# A nanobody against Replication factor A protein 3

An arginine projects from the end of a helix on Replication factor A protein 3 from Pezizomycotina, a long, charged side chain beside a stretch rich in alanine and valine. The nanobody studied here is modelled against that helix.

Target sequence: MSEATPRILASHLEQFSHRSVRIVGRVRQLRGETGTIDAGGQITCHLTRDTHWQLNHAFEIIGKVQQDLSVKVLASTDMGPEGNIDFSAVEAVVEATHRHHEIFYEKEQ

Starting nanobody: QVQLQESGGGLVQPGSSLRLSCAASGFTFSDVIMHWVRQAPGKGPEWVSIIDEDGSYTNYATSVKGRFSISRDNPSKTLYLQMNSLRPEDSAVYYCARLWDDIEFLLLIRRNGDYRGQGTQVTVSS

Predicted complex (target, then binder):
Amino acid sequence: MSEATPRILASHLEQFSHRSVRIVGRVRQLRGETGTIDAGGQITCHLTRDTHWQLNHAFEIIGKVQQDLSVKVLASTDMGPEGNIDFSAVEAVVEATHRHHEIFYEKEQ
Amino acid sequence: QVQLQESGGGLVQPGSSLRLSCAASGFTFSDVIMHWVRQAPGKGPEWVSIIDEDGSYTNYATSVKGRFSISRDNPSKTLYLQMNSLRPEDSAVYYCARLWDDIEFLLLIRRNGDYRGQGTQVTVSS
């Protein structure tokens, strides 16, 4: 049961505008309270003062997708250097979970 | 009790084919995304392939794409991996694995308490 906070890739952002999501990706840029995470594409994220990202680490974030397809970060977990995670596997898992989109999307009707 | 049992490995020459099987029990097989992973001696686990619940979506690691084919037969609760054009670098113990929707699975096999079998050895050597 993963309906409440689905895991998504950059390609899914538009479908999940204004919703809370989980994203696993690699931190590529940090500037002030804005950062970029790569999860099958580049995602602009808005961080808080409590958010402690590290460049080129893998992170899982919980965030809310904004109208402009940026993500407001609500929580994040450092998973270590990006080499600890097989991102091709992550991307395949996320894609596979969206193949059963009726679970995630039924409430949008 | 969830059980997964892999079979079909062996010692083969480069260029050969093998078909691995994974017999599943103890859960509703058709509701579960399945994977193949492999682990060579002295290396960490490597994801090989994924198949969704009804088999309509498959994907592969770049190193095996075009040579390996994942499939499932839900009535018999069996997962398959057809391995063609085998190379020495494909030598490994192959495991089928059931995933839950938790990223810690992606630290893979050693943390994947979420179910894999004992594995089946594939050795490709001339």
């Amino acid at each position: 049961m993963s309906e409440a906070t689905p895991r998504i890739l950059a390609s899914h952002l538009e479908q999940f505008s204004h919703r809370s999501v989980r994203i696993v990706g690699r931190v590529r840029q940090l500037r002030g309270e804005t950062g970029t995470i790569d999860a099958g594409g580049q995602i602009t994220c808005h961080l808080t003062r409590d958010t402690h990202w590290q460049l080129n680490h893998a992170f899982e974030i919980i965030g809310k997708v904004q109208q402009d397809l940026s993500v407001k970060v609500l929580a994040s977990t450092d998973m270590g250097p990006e080499g600890n995670i097989d991102f091709s596997a992550v991307e395949a898992v996320v894609e596979a979970t969206h193949r059963h989109h009726e679970i995630f999307y039924e409430k949008e009707q | 009790q969830v059980q997964l049992q892999e079979s079909g490995g062996g010692l083969v020459q480069p260029g050969s084919s093998l078909r691995l099987s994974c017999a599943a029990s103890g859960f509703t097989f058709s509701d579960v995304i399945m994977h193949w992973v492999r682990q060579a001696p002295g290396k960490g686990p490597e994801w090989v392939s994924i198949i969704d619940e009804d088999g309509s979506y498959t994907n592969y690691a770049t190193s095996v794409k075009g040579r390996f084919s994942i499939s499932r037969d839900n009535p018999s609760k069996t997962l398959y991996l057809q391995m063609n054009s085998l190379r020495p670098e494909d030598s490994a113990v192959y495991y089928c694995a059931r995933l839950w929707d938790d990223i810690e699975f992606l630290l893979l096999i050693r943390r994947n308490g979420d179910y894999r079998g004992q594995g089946t050895q594939v050795t490709v050597s001339s």

Every verdict on binding, like every structure, comes from computation rather than measurement. Numbering runs sequentially along each chain and follows no antibody scheme.

At the start, binder residues I33, W47, I50, N59 and L99 cover the target helix between S88 and T97. The binder's CDR2 loop meets target R99 and H100, and L107 in CDR3 reaches target I85. Each candidate is made from, and compared with, the best design so far, called the baseline.

## D52A and D101Q

D52A with D101Q gives a much worse predicted binder. In the baseline, binder D52 forms a salt bridge with target R99 and rests against H100, while binder D101 has no steady partner. Alanine cannot keep the charge pair, a plausible cause of the loss, although the candidate cannot be placed reliably on the target. Neither change is kept.

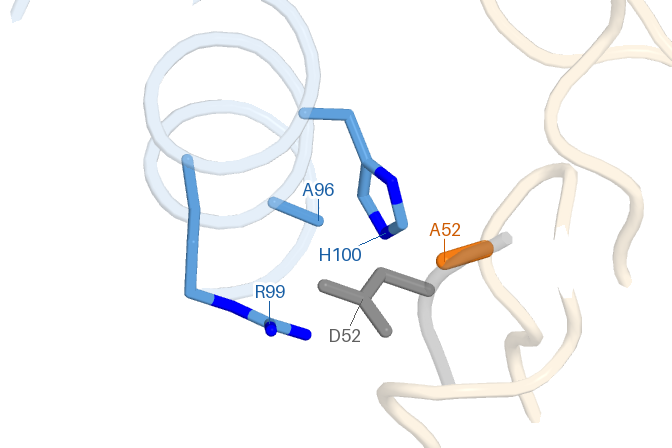
D52A near target A96, R99 and H100, with the old side chain gray, the new one orange and target residues blue. Here and below, any dashes link polar atoms that lie close in one sampled model; the discussion ignores those that don't recur across predictions.

## L99K and L107Y

Following L99K and L107Y, the target is expected to be bound less well than by the baseline. These CDR3 leucines touch target V93 and I85, respectively. Lysine brings charge to a nonpolar contact, and tyrosine needs more room than leucine. Either could disturb the fit, but the new contacts are uncertain. Both leucines stay.

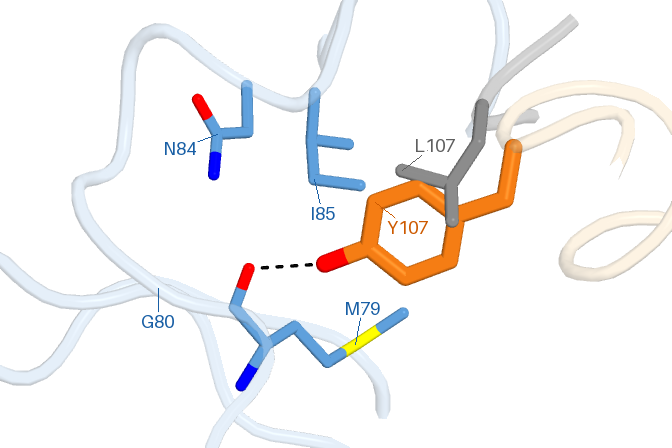
L107Y beside target M79, G80, N84 and I85.

## I50M and S56Y

The predicted effect of I50M and S56Y on affinity is strongly detrimental. Binder I50 lies against target A92, V93 and A96, and binder S56 hydrogen-bonds to target R99. Methionine exchanges a compact, branched shape for a flexible one, while tyrosine moves the hydroxyl much farther out. No dependable pose shows which matters more, and the baseline stands.

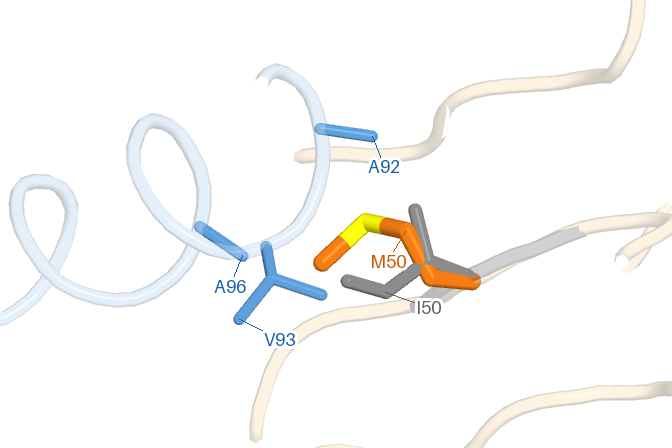
I50M laid onto the baseline pose, with target A92, V93 and A96.

## I50E and Y57H

In brief, the forecast for I50E with Y57H is much worse. Binder Y57 normally spreads its ring over target E95, A96 and R99, and histidine offers less surface. Glutamate at binder position 50 would face alanine and valine side chains that cannot compensate for its charge. Both explanations are inferences, since this discarded candidate has no clear placement.

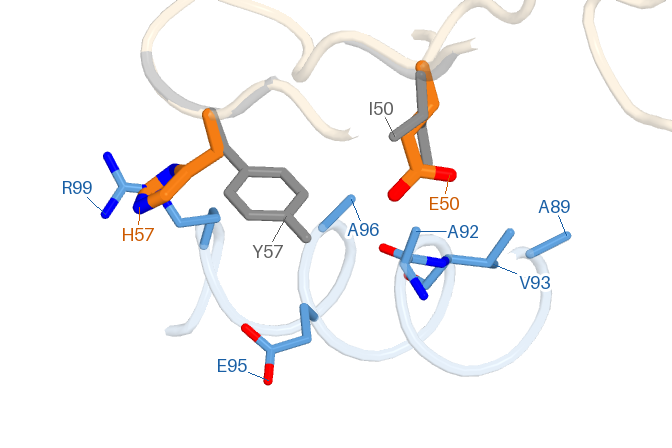
I50E and Y57H superimposed on the baseline pose, near target A92, V93, E95, A96 and R99.

## N59D and L106F

Given N59D and L106F, predicted binding drops sharply. Binder N59 rests on target A92, while binder L106 only grazes target V93. Aspartate preserves the shape of asparagine but sets a charge beside a methyl group, and phenylalanine adds a rigid ring. The resulting geometry is unresolved, and neither change is adopted.

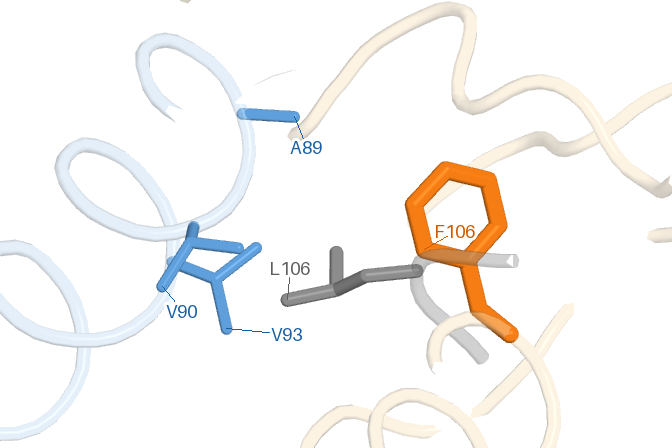
L106F with target A89, V90 and V93.

## I50Y and D101W

The complex carrying I50Y and D101W is predicted to hold together far less tightly than the baseline. Tyrosine may be too bulky for the space that binder I50 fills against target A92, V93 and A96. Tryptophan replaces an aspartate with no lasting target contact, but could alter the shape of CDR3. The model settles on no convincing arrangement, and both are dropped.

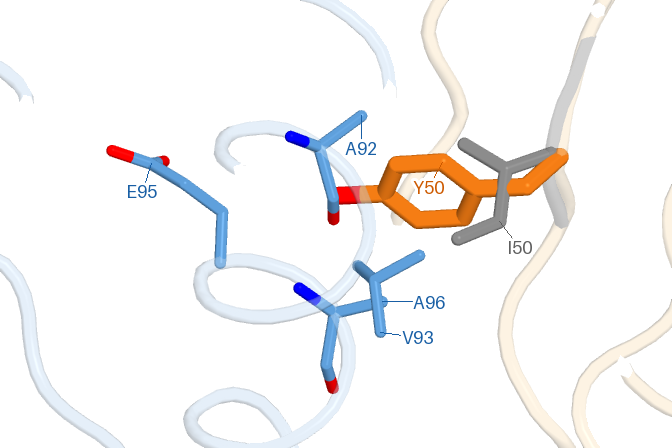
I50Y placed on the baseline pose, facing target A92, V93, E95 and A96.

## H35Y and N59D

H35Y with N59D makes a much poorer binder in the prediction. Binder H35 only brushes target V93, and a larger ring could crowd its neighbours, though no reliable pose confirms this. N59D has now failed with different partners. That suggests, without proving, that target A92 is better met by the neutral amide. The baseline is unchanged.

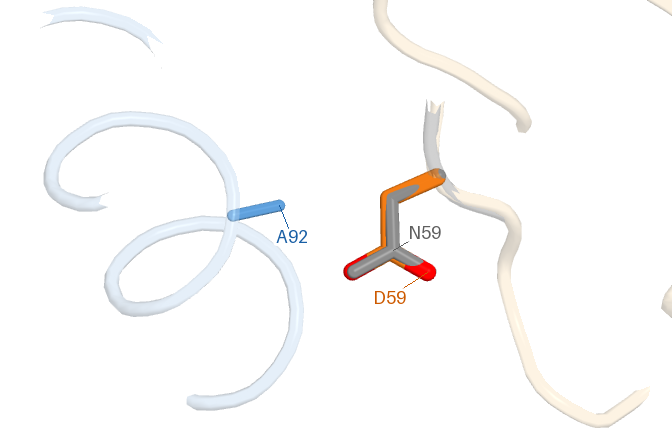
N59D overlaid on the baseline pose beside target A92.

## I33L and Y57H

After I33L and Y57H, the target is expected to be bound far more weakly. Binder I33, in CDR1, contacts target A96 and T97, and leucine has the same volume but branches differently. Histidine again shrinks the ring that covers target E95, A96 and R99. Its recurrence casts suspicion on Y57H, but the new contacts cannot be assigned. Both changes are set aside.

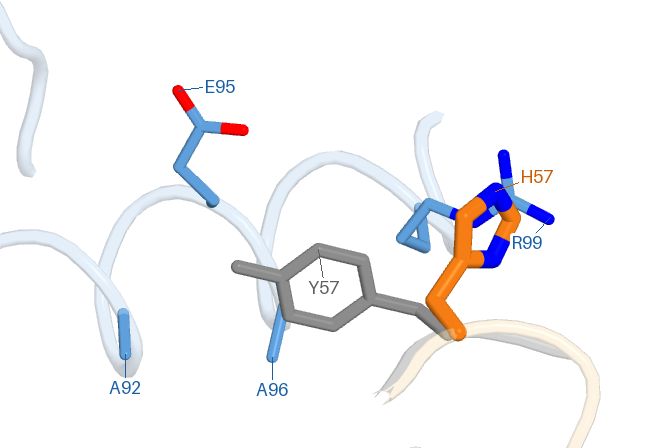
Y57H laid onto the baseline pose, with target A92, E95, A96 and R99.

## I33L and D101S

The computed effect of I33L and D101S on affinity is detrimental. Binder D101 has no steady contact to lose, so altered packing against target A96 and T97 is the simpler explanation. An indirect effect through CDR3 remains possible, as the candidate's position is uncertain. It is not retained.

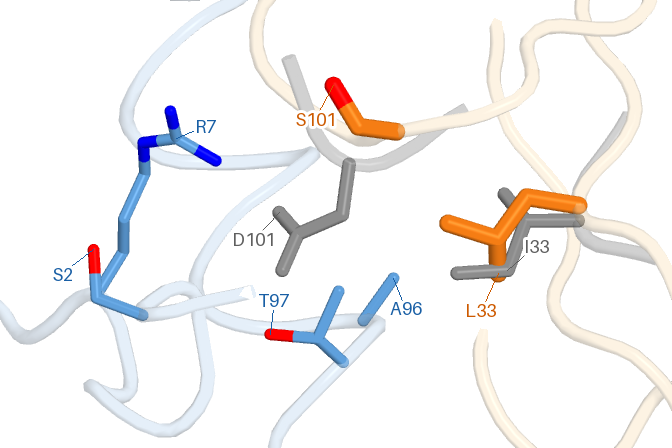
I33L and D101S with target S2, R7, A96 and T97.

## I33V and E53D

Put simply, the prediction for I33V with E53D is far worse. Each change removes a carbon while keeping the chemistry. Valine may fall short of target A96 and T97, and aspartate may miss the hydrogen bond that binder E53 makes to target H100. Without a trustworthy pose, lost reach is only a hypothesis. The longer side chains stay.

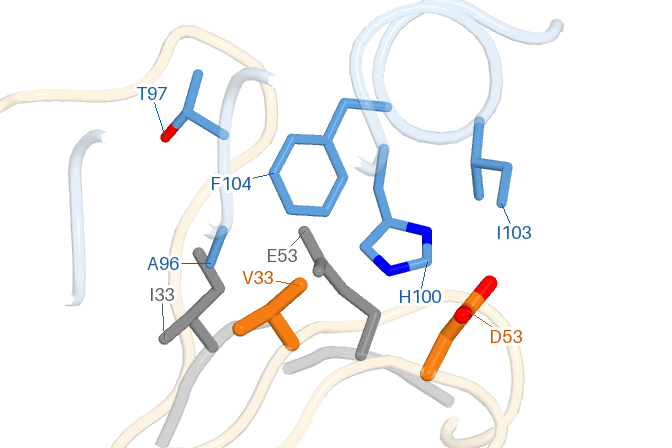
I33V and E53D near target A96, T97, H100, I103 and F104.

## S56E and D101Y

With S56E and D101Y, modelled binding falls. The hydrogen bond from binder S56 to target R99 gives way to a glancing contact, and binder Y101, like the aspartate before it, finds no steady partner. An acid placed near an arginine does not guarantee a salt bridge. The starting design remains the baseline.

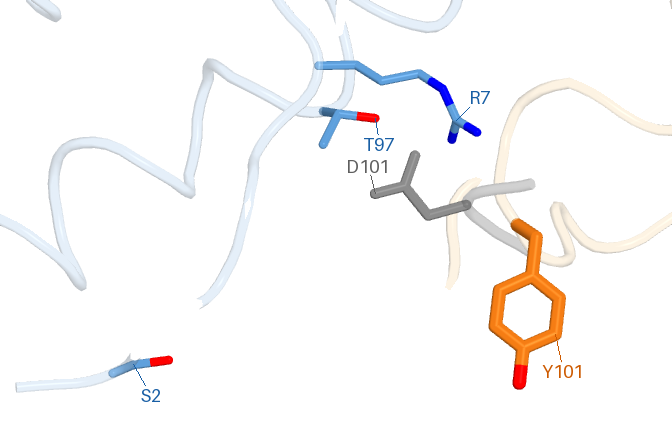
D101Y with target S2, R7 and T97.

## S56D and R110M

The complex carrying S56D and R110M is predicted to be far tighter than the baseline. Binder D56 only skims target R99, in place of the serine's hydrogen bond. Binder M110, however, settles against target I85, where arginine made no lasting contact. The pose also shifts: binder D102 gains salt bridges with target R7 and R22, and binder F105 meets target V24.

A nonpolar side chain beside target I85 may help draw CDR3 onto this wider surface, although the two changes cannot be credited separately. Both enter the new baseline.

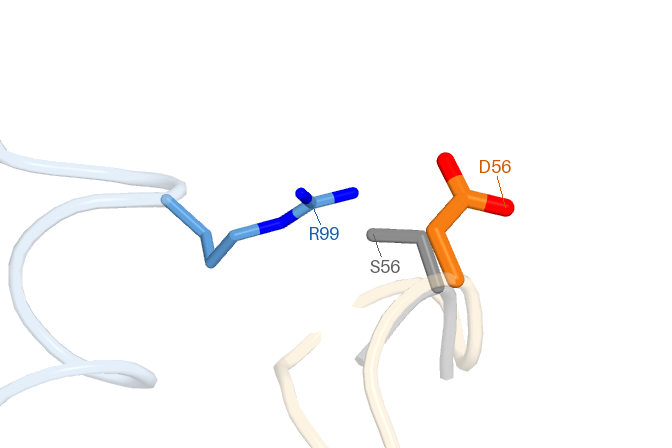
S56D beside target R99.

## E53P and M110R

E53P with M110R yields a much worse predicted binder. Proline still touches target H100, as the glutamate does, but the restored arginine leaves target I85 and merely grazes N84. As the pose moves, binder F105 loses target V24, binder L108 loses target V93, and binder I109 loses its backbone hydrogen bond to target D86. This fits a role for M110 in seating CDR3, though proline's backbone constraint may contribute. The baseline keeps E53 and M110.

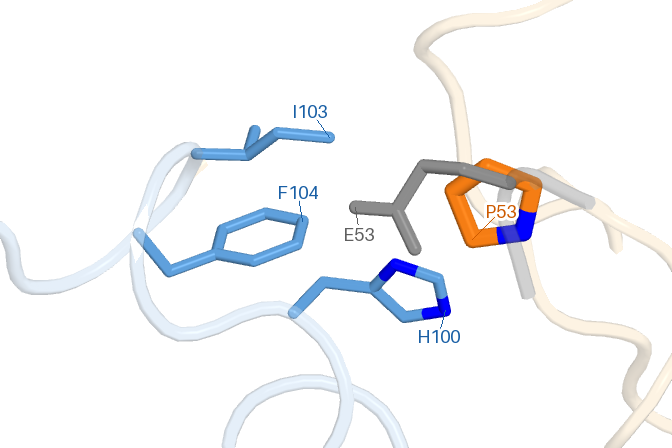
E53P near target H100, I103 and F104.

## L99Y and R111H

Following L99Y and R111H, the target is expected to be held much less well. In the baseline, binder R111 lies along target N84, I85 and D86, with a backbone hydrogen bond to N84 and a salt bridge to D86. Histidine is shorter and mostly uncharged, while tyrosine may overfill the space beside target V93. No credible pose separates these possibilities, and both changes are rejected.

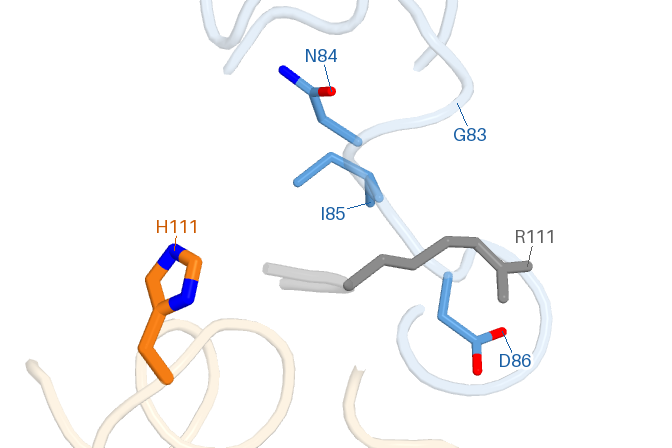
R111H superimposed on the baseline pose, along target G83, N84, I85 and D86.

## W100I and R111F

The expected effect of W100I and R111F on affinity is unfavorable. Binder position 100 makes no steady target contact with either side chain. Binder F111 preserves the backbone hydrogen bond and the packing along target N84 to D86, but cannot form the salt bridge. That lost charge pair is the likeliest cause, unless the tryptophan supports the loop from within. The baseline stands.

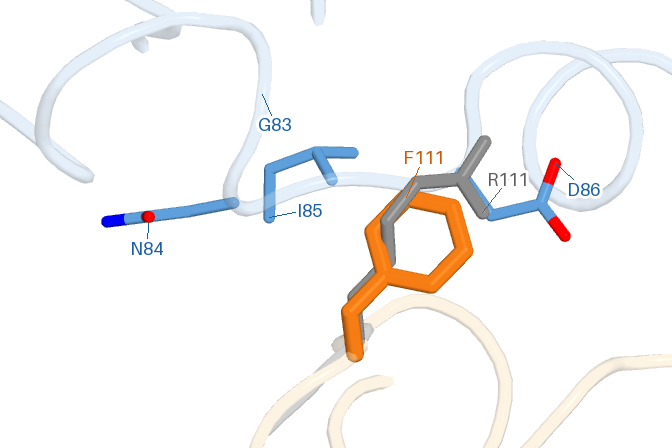
R111F with target G83, N84, I85 and D86.

## L99I and E104D

In a word, the prediction for L99I with E104D is better. Binder I99 touches target V93, just as leucine does, and neither acid at binder position 104 has a steady partner. The contacts therefore do not explain the gain, which might reflect subtler packing or loop shape. Both changes are carried forward.

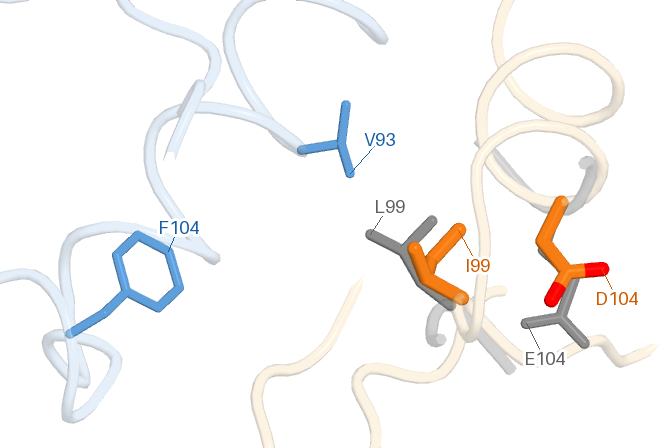
L99I and E104D with target V93 and F104.

## Y57N and D102E

Given Y57N and D102E, computed binding falls steeply. Asparagine removes the ring that covers target E95, A96 and R99. Glutamate keeps the charge of binder D102, but its extra length may misalign the salt bridges to target R7 and R22. The candidate has no well-defined placement, so the loss cannot be apportioned, and neither change is kept.

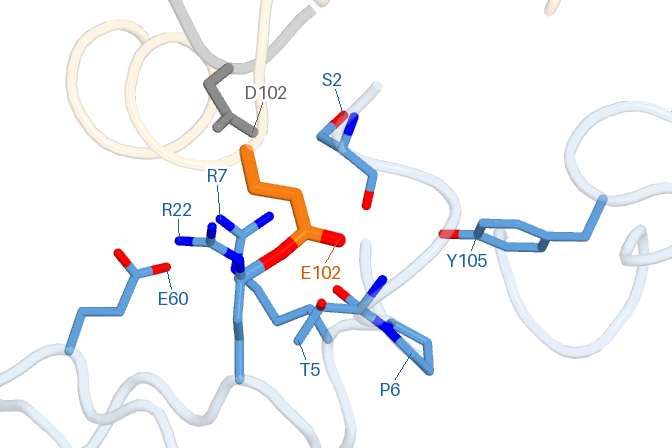
D102E among target residues including R7, R22, E60 and Y105.

## The final design

The best design carries S56D, L99I, E104D and R110M. It is predicted to bind far better than the start, with moderate confidence in the modelled interface.

Final nanobody: QVQLQESGGGLVQPGSSLRLSCAASGFTFSDVIMHWVRQAPGKGPEWVSIIDEDGDYTNYATSVKGRFSISRDNPSKTLYLQMNSLRPEDSAVYYCARIWDDIDFLLLIMRNGDYRGQGTQVTVSS

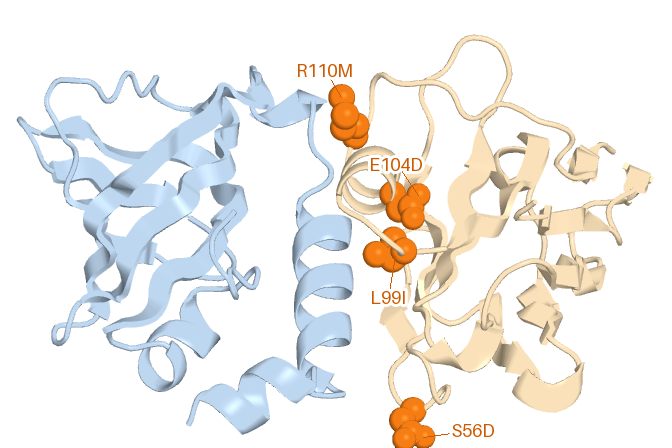
The whole final complex, with the target pale blue, the binder pale orange and the side chains that differ from the start as orange spheres.

## What this target wants from a binder

The predictions favor compact, nonpolar side chains against the target helix, with binder I33, I50 and I99 covering A92, V93, A96 and T97. Around them lie the binder's aromatic W47 and Y57 and its neutral N59. In CDR3, F105, L108 and I109 extend the nonpolar contact to target V24, I85, A89 and V90. Methionine appears preferable to arginine at binder position 110, although it is not among the final model's steady contacts.

The favored charges are complementary: binder D102 pairs with target R7 and R22, and binder R111 with target D86. In the final model, binder D56 supplies the salt bridge to target R99, and binder D54 rests against target H100. Backbone hydrogen bonds from binder I109 and R111 fasten CDR3 to target D86 and N84.

The predictions weigh against charge or extra bulk at binder positions 50 and 99, reshaping I33, an acid at 59, a smaller side chain at 57, and losing the positive charge at 111. Because every candidate carries two changes, these are preferences inferred from pairs, and none is established for a single residue alone.